Researcher: What is the target, and where does the binder sit on it?

Modeller: It is a DUF6036 domain-containing protein from Gammaproteobacteria, possibly one domain of a longer chain. The site centres on a helix running from His8 to Leu17, rich in small alanines, and the loop after it, Ala18 to Asp20. Around these lie a greasy helical patch with Ile65, His70, Phe71 and Phe75, and a polar edge with Lys99, Glu103 and Asn104 beside Ala106 and Gly107. The binder is a nanobody. Every structure and every binding result we discuss is computed; none has been measured in a laboratory.

Researcher: Here are both chains, each numbered sequentially from its first residue rather than by an antibody scheme.
Target sequence: MNRSQLEHIIRASAAILATDQFVIVGSQSILGTYPEATGTFAESVEADLYPMDTPGNAEILSATIGEESHFHSTFGVYADGVSEETSILPAGWRDRLVKVQNENTAGAIGWCLDPTDLAIAKHIAGREKDNLFTAAMAQHGMIDESAFIERLETVDLPPEHRERVLRRFTAQTAAAGPRTDPTDPAECTA
Starting nanobody, our first reference: QVQLQESGGGLVQPGGSLRLSCAASGFTISGFTLRWYRQAPGEEREFVAFISVDGGTTNYADSVKGRFTISRDNGKNTLYLQMNSLKPEDTAVYFCVAINIFGPFSWGQGTQVTVSS

Predicted starting complex, target first:
Amino acid sequence: MNRSQLEHIIRASAAILATDQFVIVGSQSILGTYPEATGTFAESVEADLYPMDTPGNAEILSATIGEESHFHSTFGVYADGVSEETSILPAGWRDRLVKVQNENTAGAIGWCLDPTDLAIAKHIAGREKDNLFTAAMAQHGMIDESAFIERLETVDLPPEHRERVLRRFTAQTAAAGPRTDPTDPAECTA
Amino acid sequence: QVQLQESGGGLVQPGGSLRLSCAASGFTISGFTLRWYRQAPGEEREFVAFISVDGGTTNYADSVKGRFTISRDNGKNTLYLQMNSLKPEDTAVYFCVAINIFGPFSWGQGTQVTVSS
């Protein structure tokens, strides 16, 4: 979905529930930091969210503006009301949330994941679609590599799972090339 | 086409009361959830109050609970905010907003409330 469609879902969620703040997880949380994201980042038509103050009410969003709802058939995008436990996230992730609030959200607030925290959650989930998404993030320089490694240490994972995550992250980072800054030329790596 | 116009703002002393009105034109409010927001200079818009389509559910920001009352009169096509026990920190421009889940949404233009000696 595009940024305007996410803003519409935030507004619609606020019309359904008595609260105006929503935590947005999953792929479309990228639109908080990258409002003009396209291609791979915009392929999903699902926004995963829950109300910040009343997370137990998330299922009402799925029932009202979810998949196969009238909202979905009319607007081509939908909400999935998720639980707080749906994403495995590193310590401090709440303090790094990116605010989406403007006239198009009707004053309601969507709190999107920081891109590095999003990448951690997707690497932990490790599905083929998640790996394609994180590979694209690495190629576009959307992941803070040192923060990824540091934050991943705060997540309680089985050692074999942690190793798979680190191995995939390292491979994707290497495939995207070395970190570039304004003073260093880009390098090609295989 | 949805249009909202706030009125009833002004200067009031601490502890005083005001009643804000938000009149709709070009649509009927009966199908809309309604909210009040406020914005102080240099600050972001802040949620104040919510009222459901049927008026059976209300919600308030913690900072205004017990002092402010939201209501709707569908017959007059108008939303209200009764503000009692006003404090200097209530000083802001107050906006109404109407939202339909599947349809349009609209903001009002705002009305200034100033609470000072």

Researcher: The first variant carries three mutations: Thr33 to Ser in CDR1, and Ile101 to Thr and Phe105 to Leu in CDR3. In the reference, Thr33 packs against target Ala15, Ile101 against Ala15 and Ile16, and Phe105 against Arg11, Glu103 and Asn104. Does this set favour binding or disfavour it?

Modeller: Disfavours it, by prediction, so the reference stays. Ser33 has only a faint touch on Ala15. Thr101 rests on Ala12 and Ile16, and Leu105 gives up Glu103 for Ala106. Smaller or more polar side chains probably cover this greasy surface less well, though the three effects can't be separated.

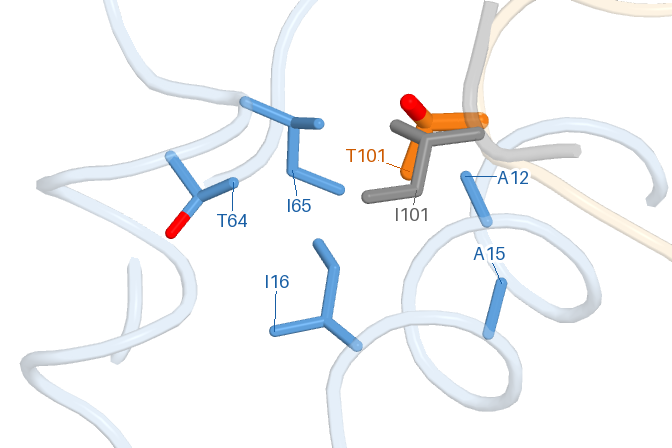
Binder Ile101 to Thr, old side chain gray and new one orange, with target residues including Ala12, Ala15 and Ile16 in blue. In every panel, a dashed line is a polar contact in that particular model; the discussion ignores those that don't recur across predictions.

Researcher: Next, Phe50 to Leu in CDR2, which starts on target Ala18, with Phe105 to Val, which starts on Arg11, Glu103 and Asn104. After both, does the binder bind the target more or less avidly?

Modeller: More avidly, the model predicts, and this variant becomes the reference. Leu50 keeps Ala18, while Val105 touches Asn104 and Ala106. Elsewhere, binder Arg35 forms a salt bridge with target Asp20, and the backbone of Ile101 hydrogen-bonds to His8. That added polar pairing may help, but neither mutation can claim the gain alone.

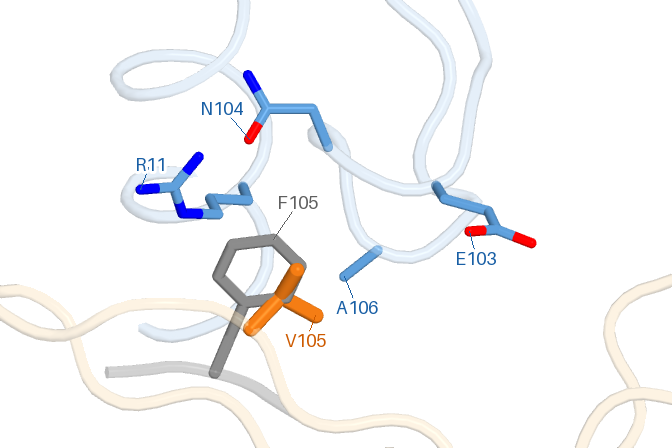
Binder Phe105 to Val beside target Arg11, Glu103, Asn104 and Ala106.

Researcher: On that reference, take Val97 to Leu and Gly103 to Ser, both in CDR3. Val97 packs on target Ala106; Gly103 only grazes His8 and Arg11. Tell me whether the pair leaves the binder binding better or worse than the running best.

Modeller: Far worse, by prediction, and the reference holds. The model can't settle on a placement, so there are no new contacts to read. Leucine is bulkier than valine and may crowd its surroundings, but that is a guess about a pair.

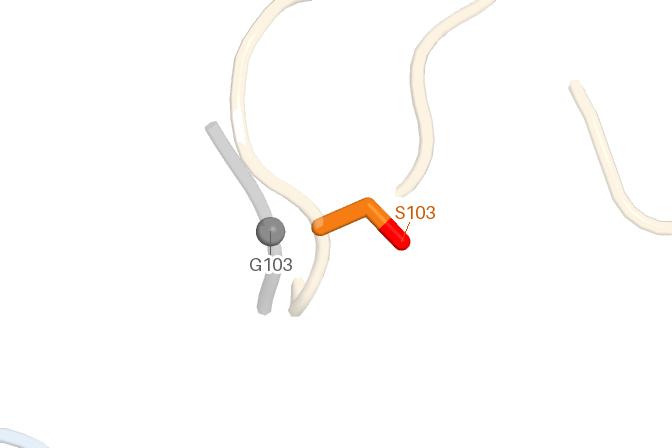
Binder Gly103 to Ser, with no target residue close enough to be drawn.

Researcher: Now Ile99 to Asp and Ile101 to Leu. Ile99 sits against target Arg11, Ala15 and Ala106; Ile101 packs on Ile16 and Phe71, and its backbone bonds to His8. Is this likely to be harmful to binding?

Modeller: Yes, likely very harmful, so the reference is kept. No reliable docked arrangement emerges. Asp99 would put a negative charge where a greasy side chain had lain against alanines, a probable cost, although Leu101 may contribute.

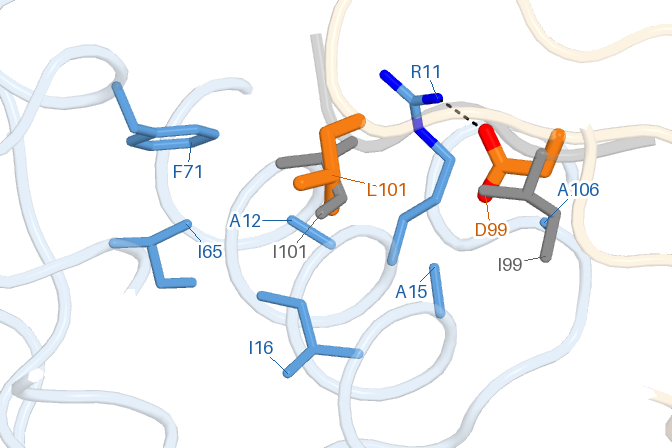
Binder Ile99 to Asp and Ile101 to Leu, near target residues including Arg11, Ala15, Ile16 and Ala106.

Researcher: Val97 to Thr with Gly103 to Leu, then. Val97 still packs on target Ala106, and Gly103 still grazes His8 and Arg11. In terms of binding, is this variant an improvement or a regression over the running best?

Modeller: Neither; it is predicted to perform on par, and the reference stays. Thr97 touches Ala106 only lightly, and Leu103 merely brushes Arg11. Ile101 trades Phe71 for Ala12. Threonine is close to valine in size, which may be why the swap is tolerated here.

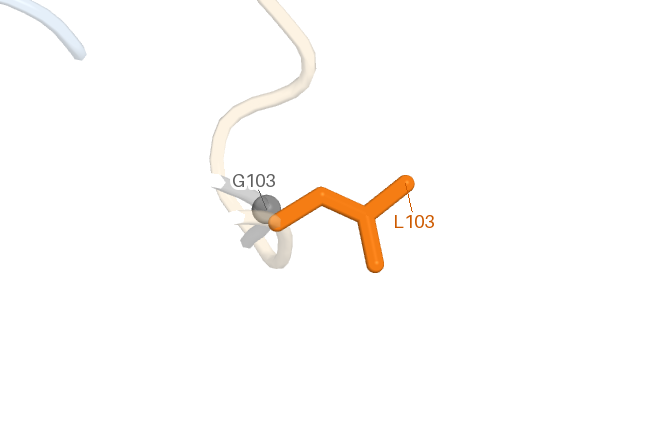
Binder Gly103 to Leu, with no target residue close enough to be drawn.

Researcher: What about Asn59 to Phe, beside CDR2's end, plus Gly103 to Ile? Asn59 skims target Ala18, and Gly103 skims His8 and Arg11. Does the pair favour binding or disfavour it?

Modeller: Neither, it seems from the predictions; the reference remains. Phe59 grazes Ala18 and Asp53, and Ile103 grazes Arg11. Ile101 shifts from Ile16 to Ala12, while Phe102 adds Thr74. Both new side chains are large but find little to cover, which fits the flat result.

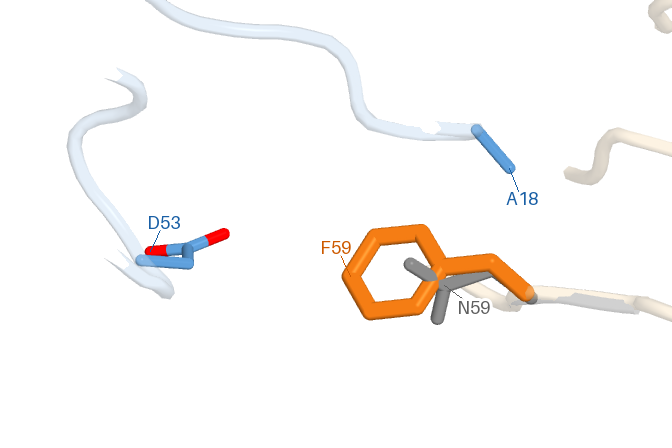
Binder Asn59 to Phe, with target Ala18 and Asp53.

Researcher: Gly103 to Lys and Pro104 to Tyr come next. Both old residues make only slight contact, Gly103 with target His8 and Arg11, Pro104 with Arg11. After these mutations, does the binder bind more or less avidly?

Modeller: Apparently neither; predicted binding looks unchanged, and the reference stays. Tyr104 covers Arg11, Glu103 and Ala106, and binder Ser106 hydrogen-bonds to Glu103. But Ile99 and Val105 let go of Ala106, and Phe102 leaves Phe71. The gains and losses may roughly cancel.

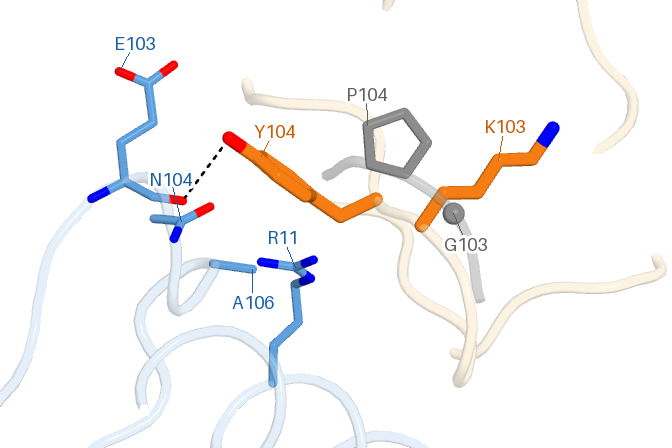
Binder Gly103 to Lys and Pro104 to Tyr, near target Arg11, Glu103, Asn104 and Ala106.

Researcher: Then Ile101 to Tyr with Val105 to Glu. Ile101 packs on target Ile16 and Phe71, with its backbone bonded to His8; Val105 packs on Asn104 and Ala106. Tell me whether this leaves binding better or worse than the running best.

Modeller: Far worse, by prediction, so the reference is unchanged. The complex has no trustworthy pose. Glu105 would bring a negative charge towards target Glu103, which probably repels it, but the larger, more polar Tyr101 could also be at fault.

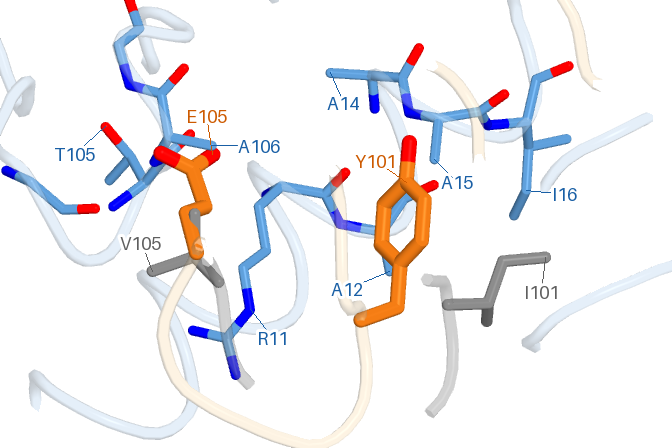
Binder Ile101 to Tyr and Val105 to Glu, laid onto the earlier design's pose, near target residues including Ile16, Glu103 and Ala106.

Researcher: Thr33 to Ser returns, now with Leu50 to Pro. Thr33 packs on target Ala15 and Leu50 on Ala18. Is the pair likely to be harmful to binding?

Modeller: No, likely beneficial, and this becomes the reference. Ser33 and Pro50 keep the same partners, and Ile101 adds Ala12. The contacts barely change, so they don't explain the predicted gain, nor show which mutation matters.

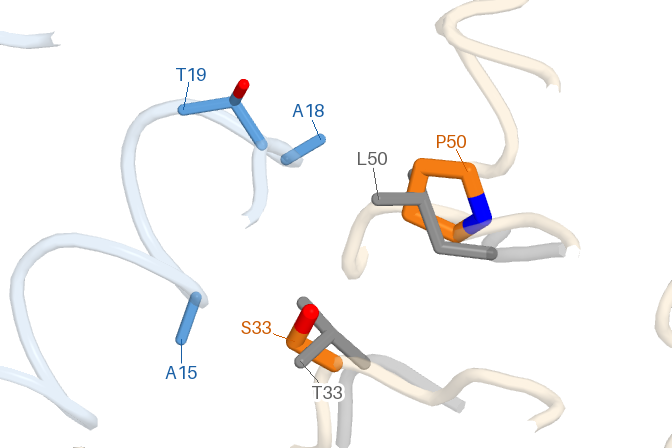
Binder Thr33 to Ser and Leu50 to Pro, with target Ala15, Ala18 and Thr19.

Researcher: From there, Val53 to Trp in CDR2 and Val105 to Phe. Val53 has no steady target contact, and Val105 packs on target Ala106. Is this variant an improvement or a regression over the running best?

Modeller: A regression, by prediction; the reference stays. Phe105 regains Arg11, Glu103 and Asn104, but Trp53 still finds no steady partner. Binder Arg45 loses its salt bridge with Glu103, and that lost charge pairing may outweigh the added aromatic cover.

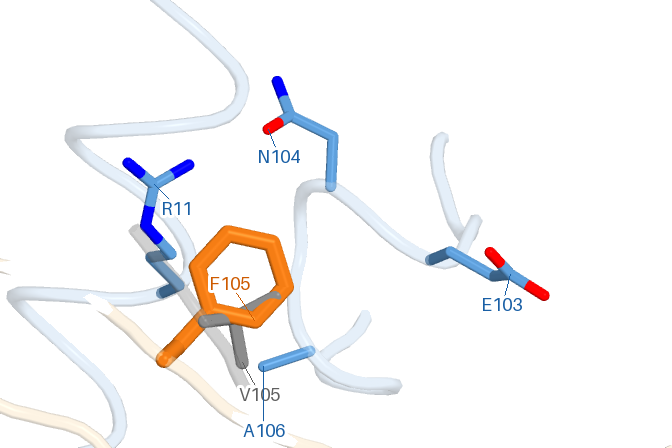
Binder Val105 to Phe beside target Arg11, Glu103, Asn104 and Ala106.

Researcher: Suppose Gly103 to Thr joins those two, Val53 to Trp and Val105 to Phe. In the reference, Gly103's backbone bonds to target Arg11, Val105 covers Ala106, and Val53 touches nothing steadily. Does the trio favour binding or disfavour it?

Modeller: Strongly disfavours it, the model predicts, so the reference holds. Phe105 covers Arg11, Glu103, Asn104 and Ala106, but Thr103 and Trp53 make no steady contact. Arg35 also loses its hydrogen bond and packing at Ala14, and Val97 leaves Ala106. Those losses plausibly outweigh what Phe105 gains.

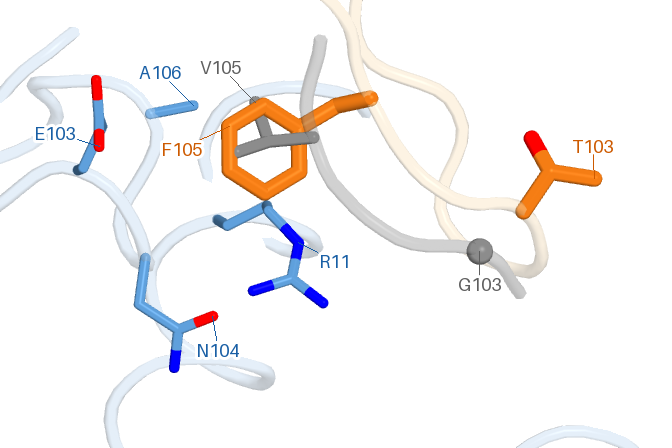
Binder Gly103 to Thr and Val105 to Phe, with target Arg11, Glu103, Asn104 and Ala106.

Researcher: Now Arg35 to Met in CDR1 and Thr57 to Ile in CDR2. Arg35 packs on target Ala14, hydrogen-bonds to the backbone of Ala14 and Thr19, and pairs with Asp20; Thr57 packs on Ala18. After both, does the binder bind more or less avidly?

Modeller: Much less avidly, by prediction, and the reference stays. Met35 still packs on Ala14, but Ile57 has no steady contact, and the hydrogen bonds from Tyr37 to Asp20 and from Asn59 to Ala18 go too. Methionine has no charge to offer Asp20, a likely part of the loss.

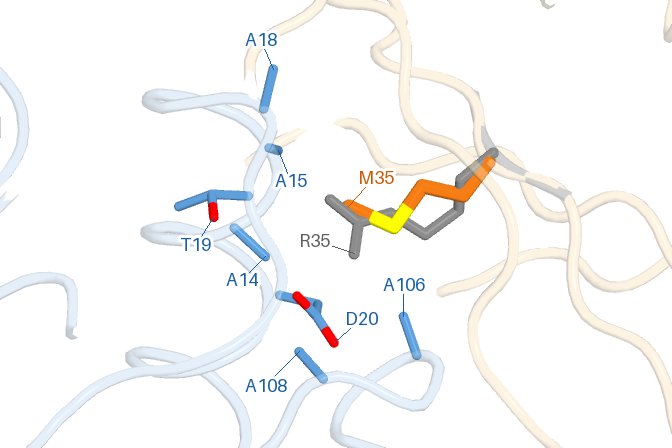
Binder Arg35 to Met, near target residues including Ala14, Thr19 and Asp20.

Researcher: Try Ser33 to Thr, Arg35 to Ala and Val105 to Thr. Ser33 packs on target Ala15, Val105 on Ala106, and Arg35 holds Ala14, Thr19 and Asp20 as before. Tell me whether binding ends up better or worse than the running best.

Modeller: Far worse, by prediction; the reference is retained. No dependable pose comes back. Alanine is small and uncharged, so losing arginine's reach and charge is a likely contributor, though three positions change together.

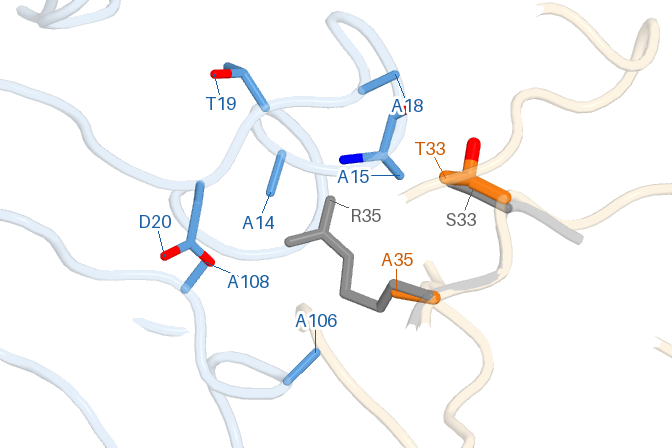
Binder Ser33 to Thr and Arg35 to Ala, laid onto the earlier design's pose, near target residues including Ala14, Ala15 and Asp20.

Researcher: Drop Trp53 from the earlier trio, leaving Gly103 to Thr and Val105 to Phe. Gly103's backbone bonds to target Arg11, and Val105 packs on Ala106. Is this pair likely to be harmful to binding?

Modeller: Yes, likely harmful, though less so than with Trp53 added; the reference stays. Phe105 again spans Arg11, Glu103, Asn104 and Ala106, while Thr103 touches nothing steadily. Arg35 loses Ala14 and Arg45 loses Glu103, so weakened polar anchoring may be the cost.

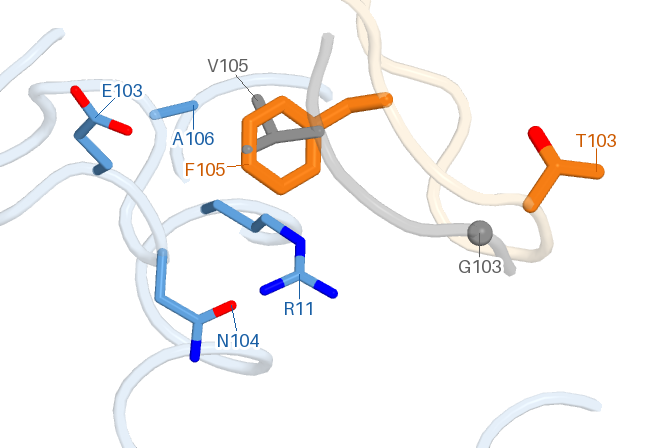
Binder Gly103 to Thr and Val105 to Phe in the pair without Trp53, with target Arg11, Glu103, Asn104 and Ala106.

Researcher: Next are Asn59 to Thr, Ile101 to Phe and Pro104 to Asp. Asn59 hydrogen-bonds to the backbone of target Ala18, Ile101 packs on Ala12 and Ile16 with its backbone bonded to His8, and Pro104 brushes Arg11. An improvement or a regression over the running best?

Modeller: A large regression, by prediction, so the reference is kept. The model finds no convincing pose. Phenylalanine is bulkier than isoleucine and may fit poorly at 101, but the trio hides which change does the damage.

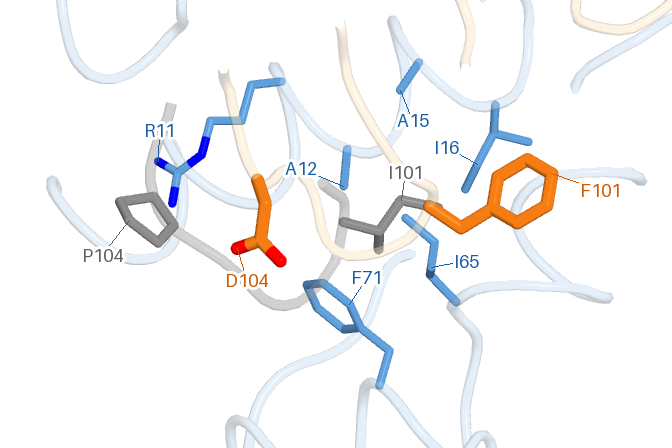
Binder Ile101 to Phe and Pro104 to Asp, near target residues including Arg11, Ala12 and Ile16.

Researcher: Consider two acids: Ser33 to Asp and Ile101 to Glu. Ser33 packs on target Ala15; Ile101 packs on Ala12 and Ile16, its backbone bonded to His8. Does the pair favour binding or disfavour it?

Modeller: Strongly disfavours it, the model predicts; the reference remains. Again there is no usable pose. Both positions face mostly greasy target side chains, where negative charge is probably costly.

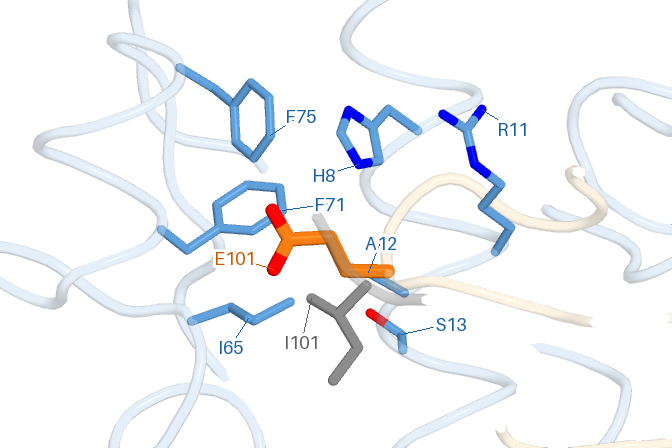
Binder Ile101 to Glu, laid onto the earlier design's pose, near target residues including His8, Ala12 and Phe71.

Researcher: Return to Gly103 to Thr and Val105 to Phe, adding Pro104 to Gly. Gly103's backbone bonds to target Arg11, Pro104 barely reaches Arg11, and Val105 packs on Ala106. After all three, does the binder bind more or less avidly?

Modeller: More avidly, by prediction, and this variant becomes the reference. Phe105 covers Arg11, Glu103, Asn104 and Ala106, and Ser33 hydrogen-bonds to the backbone of Ala15. Thr103 and Gly104 make no steady contact, and Arg45 still loses Glu103. Against the same pair without it, Pro104 to Gly turns a predicted loss into a gain. Glycine is smaller and more flexible than proline, which may let the loop settle around Phe105.

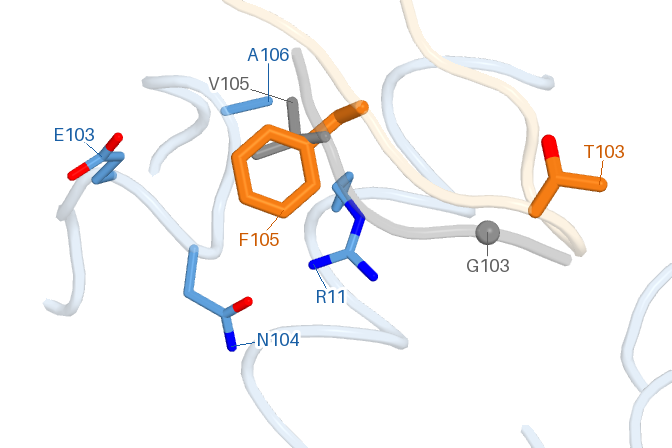
Binder Gly103 to Thr and Val105 to Phe in the variant with Gly104, beside target Arg11, Glu103, Asn104 and Ala106.

Researcher: Then Ser33 to Thr, Pro50 to Phe and Thr58 to Ile. Ser33 packs on target Ala15 and hydrogen-bonds to its backbone, Pro50 packs on Ala18, and Thr58 just grazes Ala18. Tell me whether that is better or worse than the running best.

Modeller: Far worse, by prediction, so the reference stands. Thr33 keeps Ala15 without the hydrogen bond, Phe50 stays on Ala18, and Ile58 has no steady contact. Arg35 loses its salt bridge with Asp20, Ile101 leaves Ile16, and Phe105 leaves Ala106. Losing that charge pair may matter most, though no single mutation can be blamed.

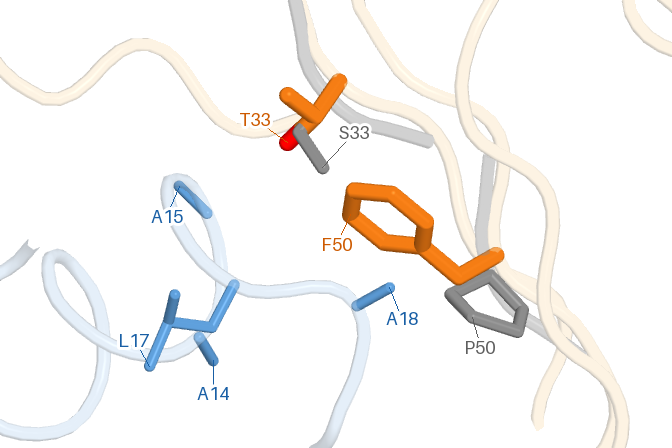
Binder Ser33 to Thr and Pro50 to Phe, with target Ala14, Ala15, Leu17 and Ala18.

Researcher: Which design finishes as the best, and how does it compare with the start?

Modeller: The variant with Thr103, Gly104 and Phe105, which also carries Ser33 and Pro50. It is predicted to bind far better than the starting design, with a confidently modelled interface.
Final nanobody: QVQLQESGGGLVQPGGSLRLSCAASGFTISGFSLRWYRQAPGEEREFVAPISVDGGTTNYADSVKGRFTISRDNGKNTLYLQMNSLKPEDTAVYFCVAINIFTGFSWGQGTQVTVSS

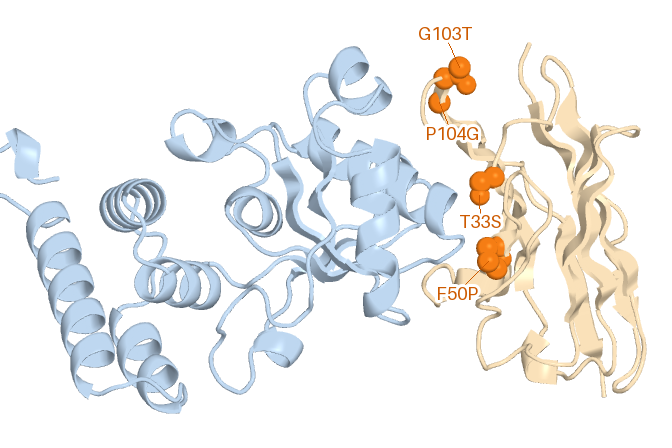
The whole final complex, target pale blue and binder pale orange, with side chains that differ from the start as orange spheres.

Researcher: What does this target want from a binder?

Modeller: The predictions favor arginine at 35, reaching Ala14, Thr19 and Asp20; both variants without it fare far worse, though each has other mutations. They favor greasy side chains at 99 and 101 against the alanine-rich helix. Every replacement of Ile101 lands in a losing variant, always with company, so isoleucine is the safe choice. Phe102 covers the patch around Phe71 and is never varied.

At 105, phenylalanine gives the broadest contact, but its value depends on the loop: it loses beside Pro104 and wins with Gly104. Valine also serves in an earlier winner, while glutamate and threonine appear only in far weaker variants. Position 103 tolerates several side chains and adds little contact itself. Small residues at 33 and 50 suit the best design, though their separate effects are unresolved. In the framework, Glu44 pairs with Lys99, and Tyr37 hydrogen-bonds to Asp20; both are worth keeping.

What to avoid is acid against the greasy helix or near Glu103, and bulky greasy residues that find no partner, such as Trp53, which deepens the predicted loss when added to Thr103 and Phe105.